# Reading a Binder Against Replication Factor A Protein 3

The target is replication factor A protein 3 from Serendipita, and the binder is a small helical protein.

Target sequence: MDHKAPRVNAARMRSYLGETVRCPCKIKSINGNRAVVELADGGDIEVSISDDGNIRDKFVEIVGKVETPTTLKMFTALNLGDNIDMAAVNHTIELMHTAVMAEYWGTKP
Starting binder sequence: MLSEEEFKRLKKKLREEPTPETFKEVFEELKKAGGKEQIAEVFDDLIPYLAKVTDKYGAEAADEVVEKIEEALEEAKQ

Modelled complex:
């Protein structure tokens, strides 16, 4: 029974050092091989990208490896459109980290 | 857990009418059937659905979807 990578917000990044996570976020800027994104709880992180990927929307879900509590190495991005309610996204992330649900995604409460 | 055919019907209902009430009904049915892996599968697709709900019904509806799912899952703890 394989689990998909856990979804995290900025506050939870430090719990997943060295692990692959999914980060729903808003793109704030992209400059060369680095992007600044705002995660669902409002915290900013820096994302290292090797190419522009397929980032076309204002909101994306980035799959990547947590390298520091505030930096992520991107593997891929999934476009989420230009209009998503990040409060609802953050509530979803927090539900995935409840003790009842953590078993399903390998999250750390 | 629901049969494959019944699970497909519930997923179709969500695709056609992704309202807070539809999400609540779906999660209640999955919980009643004891389908924890089916619950996880639908929940995992929730983030893309929240974008669709926001586009179609507004941000308040997206918030309500998550609240209704939480309510349905909390009732399972009884």
């Amino acid at each position: 029974m394989d689990h998909k990578a856990p979804r995290v917000n900025a506050a939870r990044m430090r719990s997943y050092l060295g692990e692959t996570v999914r980060c729903p976020c808003k793109i704030k800027s992209i400059n060369g091989n680095r992007a600044v994104v705002e995660l669902a709880d409002g915290g900013d992180i820096e994302v290292s990208i090797s190419d522009d990927g397929n980032i076309r929307d204002k909101f994306v879900e980035i799959v990547g490896k947590v390298e520091t509590p505030t930096t992520l190495k991107m593997f891929t991005a999934l476009n989420l459109g230009d209009n998503i309610d990040m409060a609802a996204v953050n509530h979803t992330i927090e539900l995935m980290h409840t003790a009842v649900m953590a078993e399903y995604w390998g999250t750390k409460p | 857990m629901l049969s494959e055919e019944e699970f497909k019907r519930l997923k179709k209902k969500l695709r056609e009418e992704p309202t807070p009430e539809t999400f609540k009904e779906v999660f209640e049915e999955l919980k009643k059937a004891g389908g924890k892996e089916q619950i996880a599968e639908v929940f995992d697709d929730l983030i893309p659905y929240l974008a669709k709900v926001t586009d179609k019904y507004g941000a308040e509806a997206a918030d309500e979807v998550v609240e209704k799912i939480e309510e349905a899952l909390e009732e399972a703890k009884q």

Every structure and every outcome here is computed, a judgement of how good the interface looks in prediction, with no laboratory measurement behind it.

## The D85 and Y104 flanks

**Variant 1.** Could A40K together with D63R cost the binder some of its predicted grip on the target?

Prediction: No, the modelled grip tightens, and both mutations enter the working design.

Binder residue 40, on helix 3, already rests against the target's Y104 and W105. As lysine it keeps both neighbors and adds a side-chain hydrogen bond to the backbone of Y104. Binder residue 63, on helix 4, starts as an aspartate close to the target's D85, so two negative charges face each other. R63 forms a salt bridge with D85 instead and also touches A87. Swapping repulsion for attraction probably helps, though the two mutations are not tested apart.

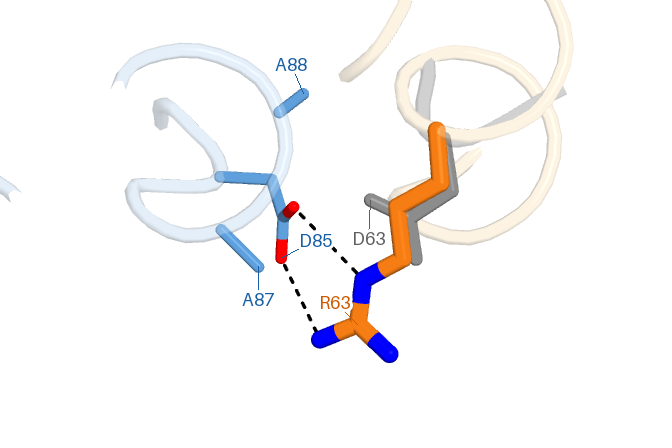
Close-up of D63R beside the target's D85, A87 and A88, with the old side chain in gray, the new one in orange and the target's residues in blue. Dashes in these pictures mark polar contacts in a single prediction; the text counts only contacts that most of the models share.

## From L80 across to M101

**Variant 2.** Is the set K31M, I47V, L73I and K77A an upgrade?

Prediction: Yes, a computed upgrade, and all four mutations are carried forward.

On helix 3, I47 reaches the target's R7, P24, L80, V89 and T92. The shorter V47 keeps only R7 and L80. On helix 4, I73 holds the same contact with the target's M101 that L73 had, while A77 merely grazes V100, where K77 lay against it. M31, on helix 2, stays at the fringe near M101 and Y104. The listed contacts shrink if anything, so they don't explain the gain, and no single mutation can claim it.

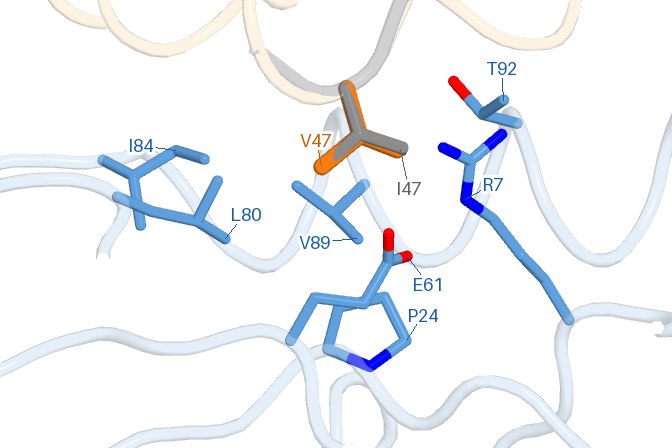
Close-up of I47V among target residues including R7, P24, L80, V89 and T92.

## Helix 4 along H91 and L95

**Variant 3.** What's the likely effect of K40E, E67V, E70F and I73V?

Prediction: Likely a large loss in binding, so the working design stays as it was.

E40 still sits against the target's Y104 and W105, but with the opposite charge to K40. On helix 4, E70 has a hydrogen bond to the target's H91 and leans on L95. F70 touches both residues without the hydrogen bond. V67 loses a glancing contact with H91, and V73 moves from M101 to L95. Nearby, V47 gains V89 while L50 loses it. Giving up the polar link to H91 may be part of the cost, but four mutations arrive together.

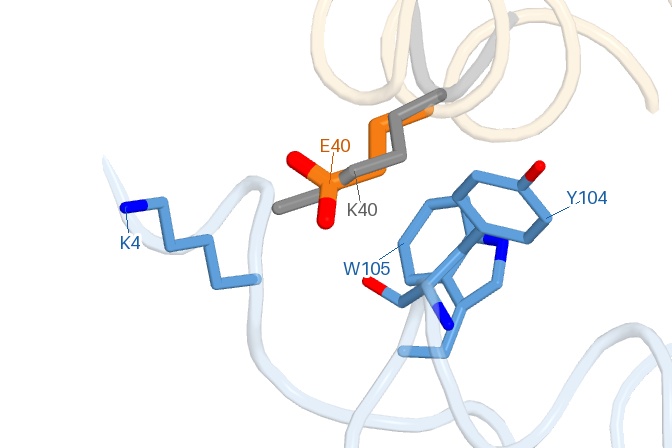
Close-up of K40E near the target's K4, Y104 and W105.

## The N83 to D85 loop

**Variant 4.** Is binding gained or reduced with A59Y and A62V?

Prediction: Reduced, by a plain margin in the model, and neither mutation is kept.

Both positions are on helix 4, facing the target's D85. Y59 keeps the contact that A59 had, and V62 turns a glancing touch on D85 and A88 into a firm one. V47 also picks up V89, and V66 picks up T92. Against that, L50 lets go of A88 and T54 lets go of I84. The larger side chains may be shifting their neighbors slightly, which would make the local gains a poor bargain.

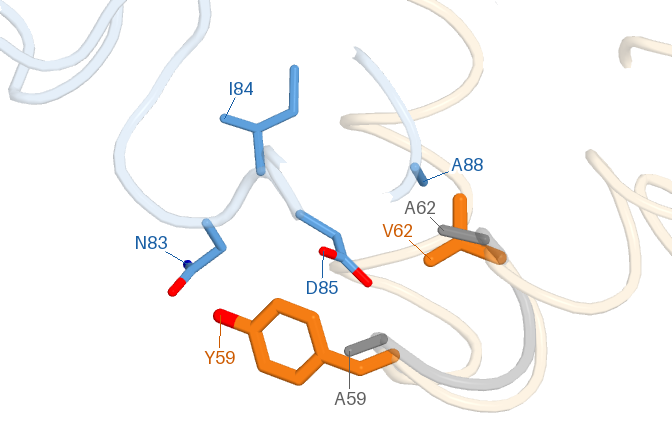
Close-up of A59Y and A62V beside the target's N83, I84, D85 and A88.

**Variant 5.** Which direction does the affinity for the target move with R15K and D55E?

Prediction: Nowhere; the expected affinity stays put, and the working design is unchanged.

Residue 15, on helix 1, has no lasting contact with the target as either arginine or lysine. Residue 55, on helix 3, only brushes the target's N83, before and after. Each swap preserves the charge at a position with little to do at the interface, which fits the flat result.

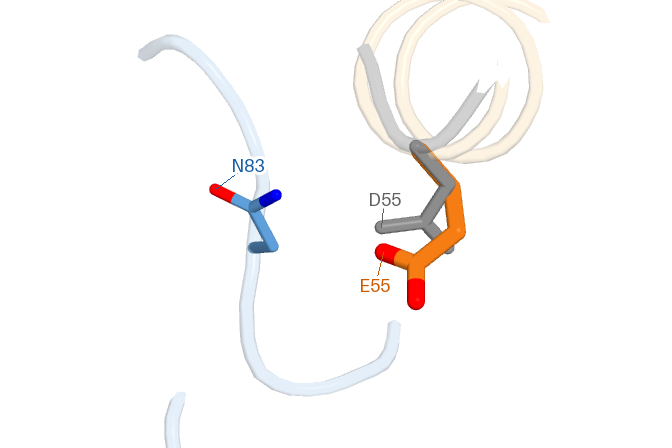
Close-up of D55E near the target's N83.

## The R7 and R22 corner

**Variant 6.** You are working through a panel of designs and reach K36V, D44S, A51P and I73M: does this set make the binder stick better to the target?

Prediction: No, it makes the modelled binding far worse, and the set is dropped.

D44, on helix 3, has a salt bridge with the target's R22, and its backbone hydrogen-bonds to R7. S44 keeps the backbone bond but has only a hydrogen bond to R22. V36 loses most of K36's contact with Y104. P51 still touches I84, and M73 adds L95 to M101. T54 loses N83 and I84, and A59 loses D85. Replacing a charged partner for arginine with a neutral one is a plausible weakness, but proline can also disturb a helix, and the variant cannot separate the two.

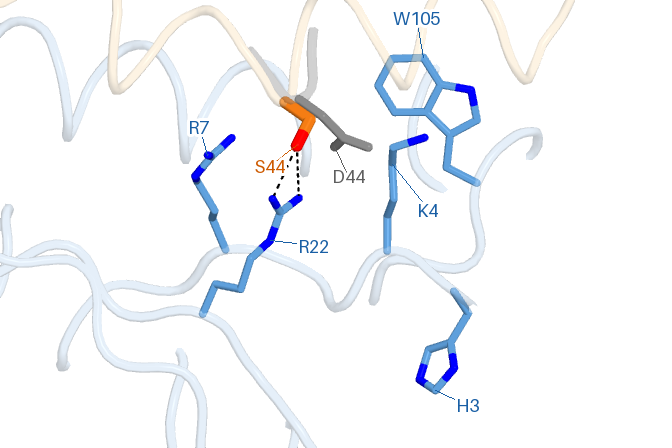
Close-up of D44S near the target's H3, K4, R7, R22 and W105.

**Variant 7.** Could M31V, F43I, T54A and A59H cost the binder some of its predicted grip?

Prediction: No, the modelled grip stays about as before, so the working design does not change.

F43, on helix 3, lies against the target's T92, L95, M96, M101 and W105. I43 keeps only M96 and W105, though its backbone now hydrogen-bonds to R7. At the loop, H59 adds hydrogen bonds to N83 and D85, and A54 swaps side-chain contacts with N83 and I84 for a backbone hydrogen bond to N83. V31 loses its faint touch on the target. D44 gains a backbone bond to R22, and V47 gains V89. The new polar contacts may offset the lost aromatic surface, so this result does not show that F43 is dispensable.

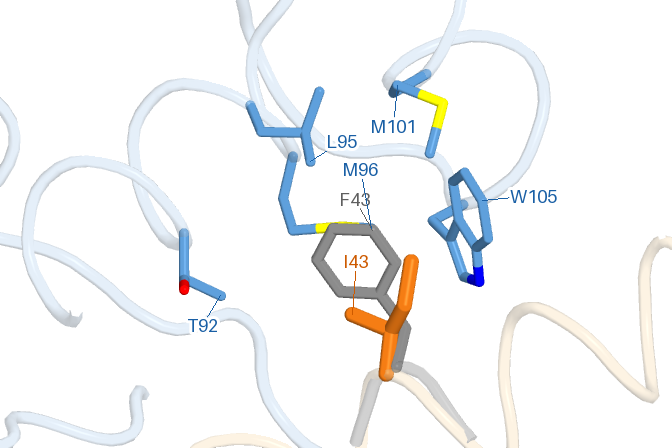
Close-up of F43I among the target's T92, L95, M96, M101 and W105.

## The A88 and H91 face

**Variant 8.** Is A62L with V66S an upgrade?

Prediction: No, a steep computed downgrade, and both mutations are left out.

On helix 4, S66 keeps V66's contacts with the target's A88 and H91 and adds a hydrogen bond to H91. L62 presses on D85, where A62 only grazed D85 and A88. M31 gains M101, E70 gains contact with H91, and D44 gains a backbone hydrogen bond to R22. The losses lie around them: L50 leaves A88, A51 leaves I84 and A59 leaves D85. Leucine's extra bulk at 62 may push this region out of register, though V66S could share the blame.

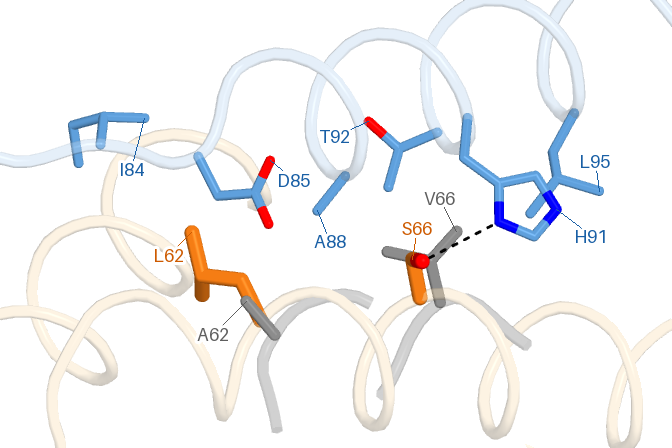
Close-up of V66S and A62L near target residues including I84, D85, A88 and H91.

**Variant 9.** What's the likely effect of L50Y and A59Y?

Prediction: Likely a loss in binding, so the working design holds.

Y50, on helix 3, looks busier than L50: it keeps the target's A88 and V89, adds I84 and T92, and hydrogen-bonds to T92. Elsewhere, V47 gains V89 and V66 gains T92. But Y59 has no lasting contact, where A59 touched D85, and T54 loses both N83 and I84. Fitting in two large aromatic side chains may cost the surrounding fit more than the new contacts return.

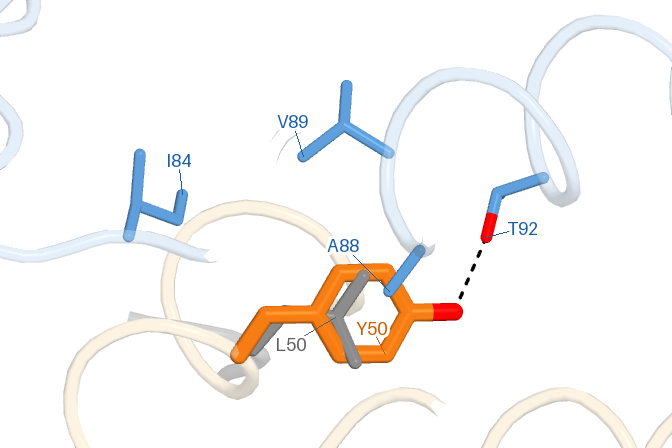
Close-up of L50Y among the target's I84, A88, V89 and T92.

## The L80 and I84 patch

**Variant 10.** Is binding gained or reduced with I39V, V47G, A51V and R63K?

Prediction: Reduced, and by a wide margin in the model; nothing is carried forward.

V47 touches the target's R7 and L80, whereas G47 touches nothing steadily. V39 gives up I39's contact with Y104 for a faint one with M101. K63 keeps the positive charge of R63 but loses the salt bridge with D85. V51 still meets I84, while T54 no longer does. Glycine has no side chain to fill the space at 47, a likely contributor among four mutations.

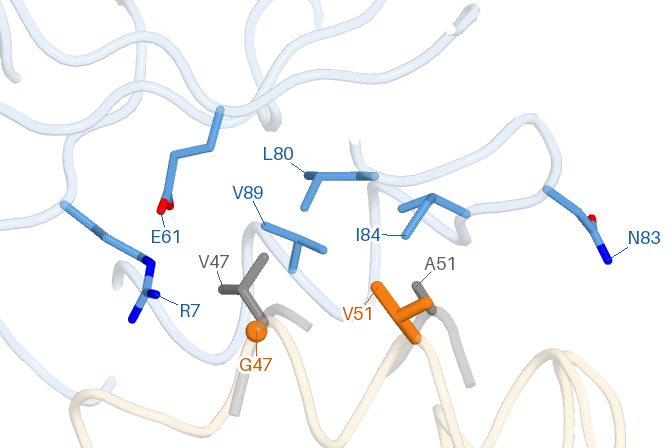
Close-up of V47G and A51V near target residues including R7, L80, I84 and V89.

**Variant 11.** Which direction does the affinity for the target move with V47D and T54L?

Prediction: Sharply downward in the computed ranking, and the working design stays.

In the working design, V47 sits against the target's R7 and L80, and T54 against N83 and I84. With both mutations in place, the model does not settle on a trustworthy arrangement, so the new contacts can't be read. A charged aspartate is a poor match for an oily neighbor such as L80, which may matter here, but T54L is not ruled out as a cause.

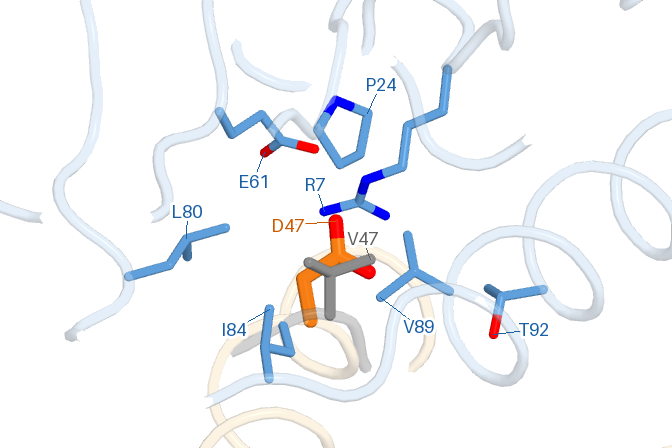
Close-up of V47D laid onto the earlier design's pose, near target residues including R7, L80, V89 and T92.

**Variant 12.** Next in the panel come M31L, K40I, A51F and V66N: do they make the binder stick better to the target?

Prediction: No, they make the expected binding much worse, and none is kept.

I40 still touches the target's Y104 and W105, without lysine's charge. F51 reaches L80 as well as I84. N66 hydrogen-bonds to T92 and the backbone of A88 and stays against H91. L31 still only skims M101, and D44 gains a salt bridge with K4. Meanwhile V47 loses L80, L50 loses V89 and T54 loses N83. Phenylalanine is far larger than alanine, so crowding at 51 is one possible reason for those losses.

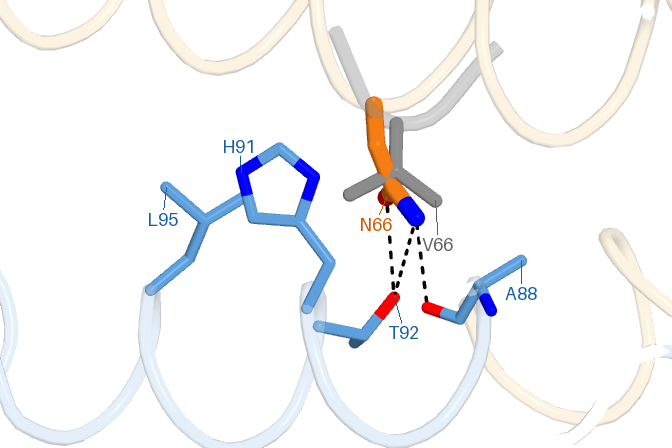
Close-up of V66N near the target's A88, H91, T92 and L95.

## Back to the D85 side

**Variant 13.** Could K40L, T54K, R63I and E67D cost the binder some of its predicted grip?

Prediction: Yes, the modelled grip loosens a great deal, and the working design is kept.

R63 holds the target's D85 through a salt bridge. I63 only skims D85 and A88. K54 gains a hydrogen bond to N83 and contact with D85 while keeping I84, and L40 keeps W105 but loses Y104. D67 skims H91 just as E67 did. A59 loses D85, and V47 trades L80 for V89. Isoleucine cannot pair with a negative charge, so the missing salt bridge is a reasonable suspect.

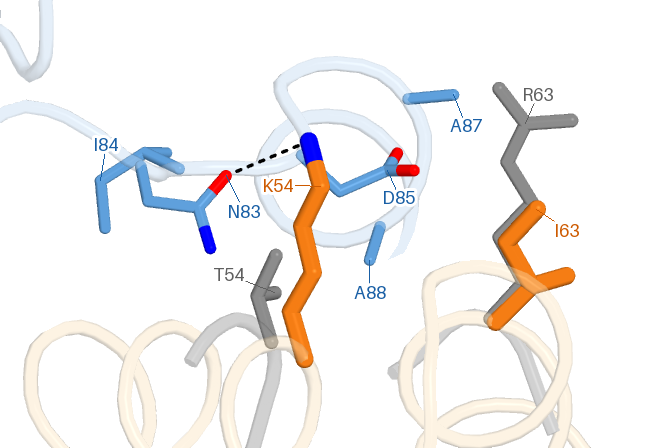
Close-up of T54K and R63I near the target's N83, I84, D85, A87 and A88.

**Variant 14.** Is E37D with A59Q an upgrade?

Prediction: No, more of a sidegrade in the model, so neither mutation is adopted.

Q59 rests against the target's D85 much as A59 does. D37, near the start of helix 3, brushes the target's M1, where E37 had no steady contact, and V47 gains V89. Little of substance changes at the interface, in keeping with the level result.

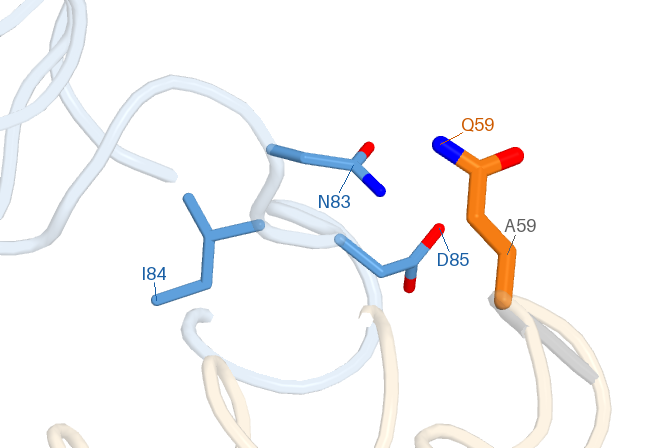
Close-up of A59Q near the target's N83, I84 and D85.

**Variant 15.** What's the likely effect of A62V and R63Y?

Prediction: Likely a heavy loss in binding, and the working design is untouched.

Y63 has no steady contact with the target, so R63's salt bridge with D85 disappears. V62 touches A88 only lightly, and L50 loses A88. A new salt bridge between the binder's D45 and the target's K4, plus contact between V66 and T92, does not make up for it. Tyrosine is large but uncharged, so it cannot replace arginine's attraction to D85, the likeliest weakness here.

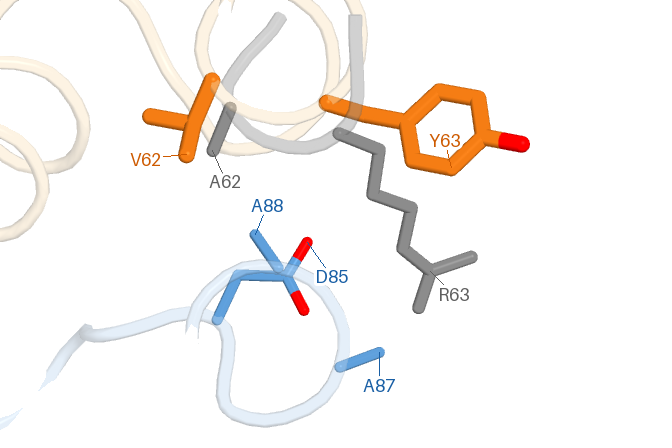
Close-up of R63Y and A62V near the target's D85, A87 and A88.

## The outer contacts and N83

**Variant 16.** Is binding gained or reduced with E37P, A51V, E70R and A77E?

Prediction: Reduced, plainly though not drastically in the model, and the set is discarded.

R70 keeps E70's contact with the target's L95 but loses the hydrogen bond to H91. V51 adds L80 to I84, and E77 sits more firmly on V100 than A77 did. P37, like E37, makes no steady contact, and T54 loses I84. The lost polar link at H91 may outweigh the added contacts, though the mutations are not separated.

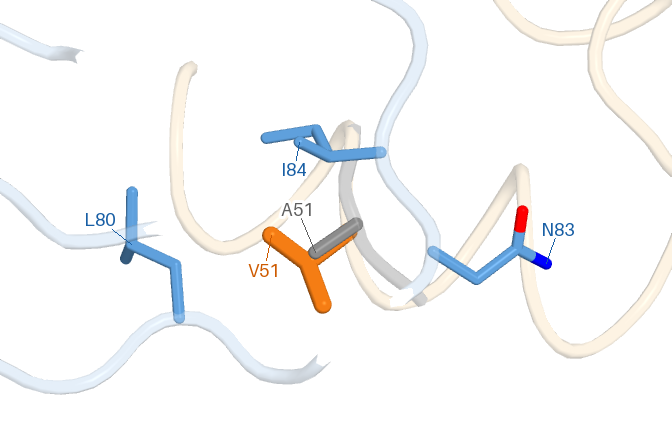
Close-up of A51V near the target's L80, N83 and I84.

**Variant 17.** Which direction does the affinity for the target move with D55E and I69V?

Prediction: Upward, by a plain step in the model, and both mutations join the working design.

E55 loses even D55's light touch on the target's N83, and V69, on helix 4, skims L95 just as I69 did. The visible gains are elsewhere: D44 forms a salt bridge with the target's R7, and L50 reaches I84. D55E made no real difference alongside R15K, which points toward I69V or the pairing, but the direct contacts don't explain why.

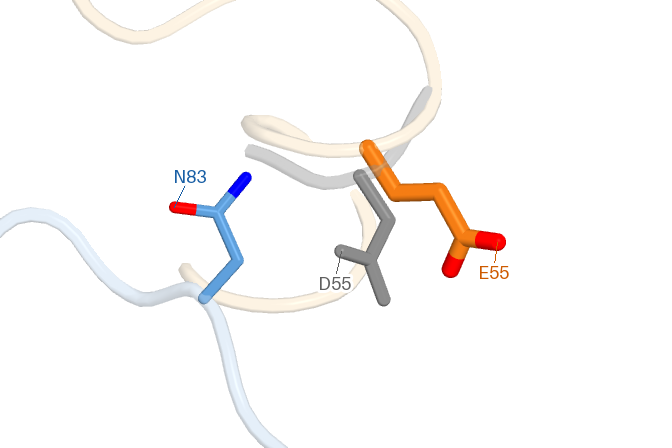
Close-up of D55E near the target's N83.

The overall best is this last working design, predicted to be far better than the start. It carries K31M, A40K, I47V, D55E, D63R, I69V, L73I and K77A.

Final binder sequence: MLSEEEFKRLKKKLREEPTPETFKEVFEELMKAGGKEQIKEVFDDLVPYLAKVTEKYGAEAAREVVEKVEEAIEEAAQ

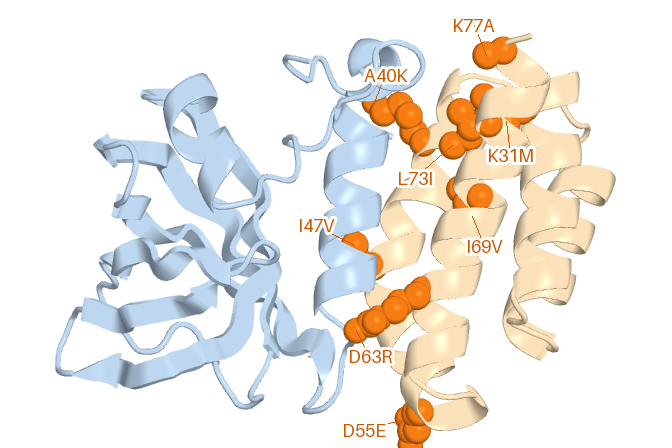
The whole final complex, with the target in pale blue, the binder in pale orange, and the side chains that differ from the start shown as orange spheres.

## What this target wants from a binder

The predictions favor a positive charge facing the target's D85. Arginine at binder position 63 supplies it through a salt bridge, and every variant that replaces R63 falls far behind, even with lysine, though always in company with other mutations. They also favor an acid facing the target's R7 and R22, the role of D44, and lysine at 40, beside Y104 and W105. Glutamate at 70 suits H91, and both sets that replace it do worse.

Between these polar points, the interface wants oily side chains of modest size. Valine at 47 fits beside L80, while glycine and aspartate there appear only in variants that fall far behind. L50 and V66 serve the A88 side, and I73 serves M101. F43 covers a broad patch from T92 to W105, yet isoleucine is tolerated there in one mixed set.

Small residues look best at 51 and 62, since every larger replacement comes in a losing set. Position 59 accepts histidine or glutamine in level variants, but both sets with tyrosine lose ground.

The predictions advise against removing the charge partners of D85 and R22, putting a charge beside L80, or adding bulk where helices 3 and 4 meet the loop from N83 to D85. They also caution against counting contacts alone: several losing variants gain new ones while their neighbors let go. Most mutations were tried in groups, so these are leanings to test one at a time.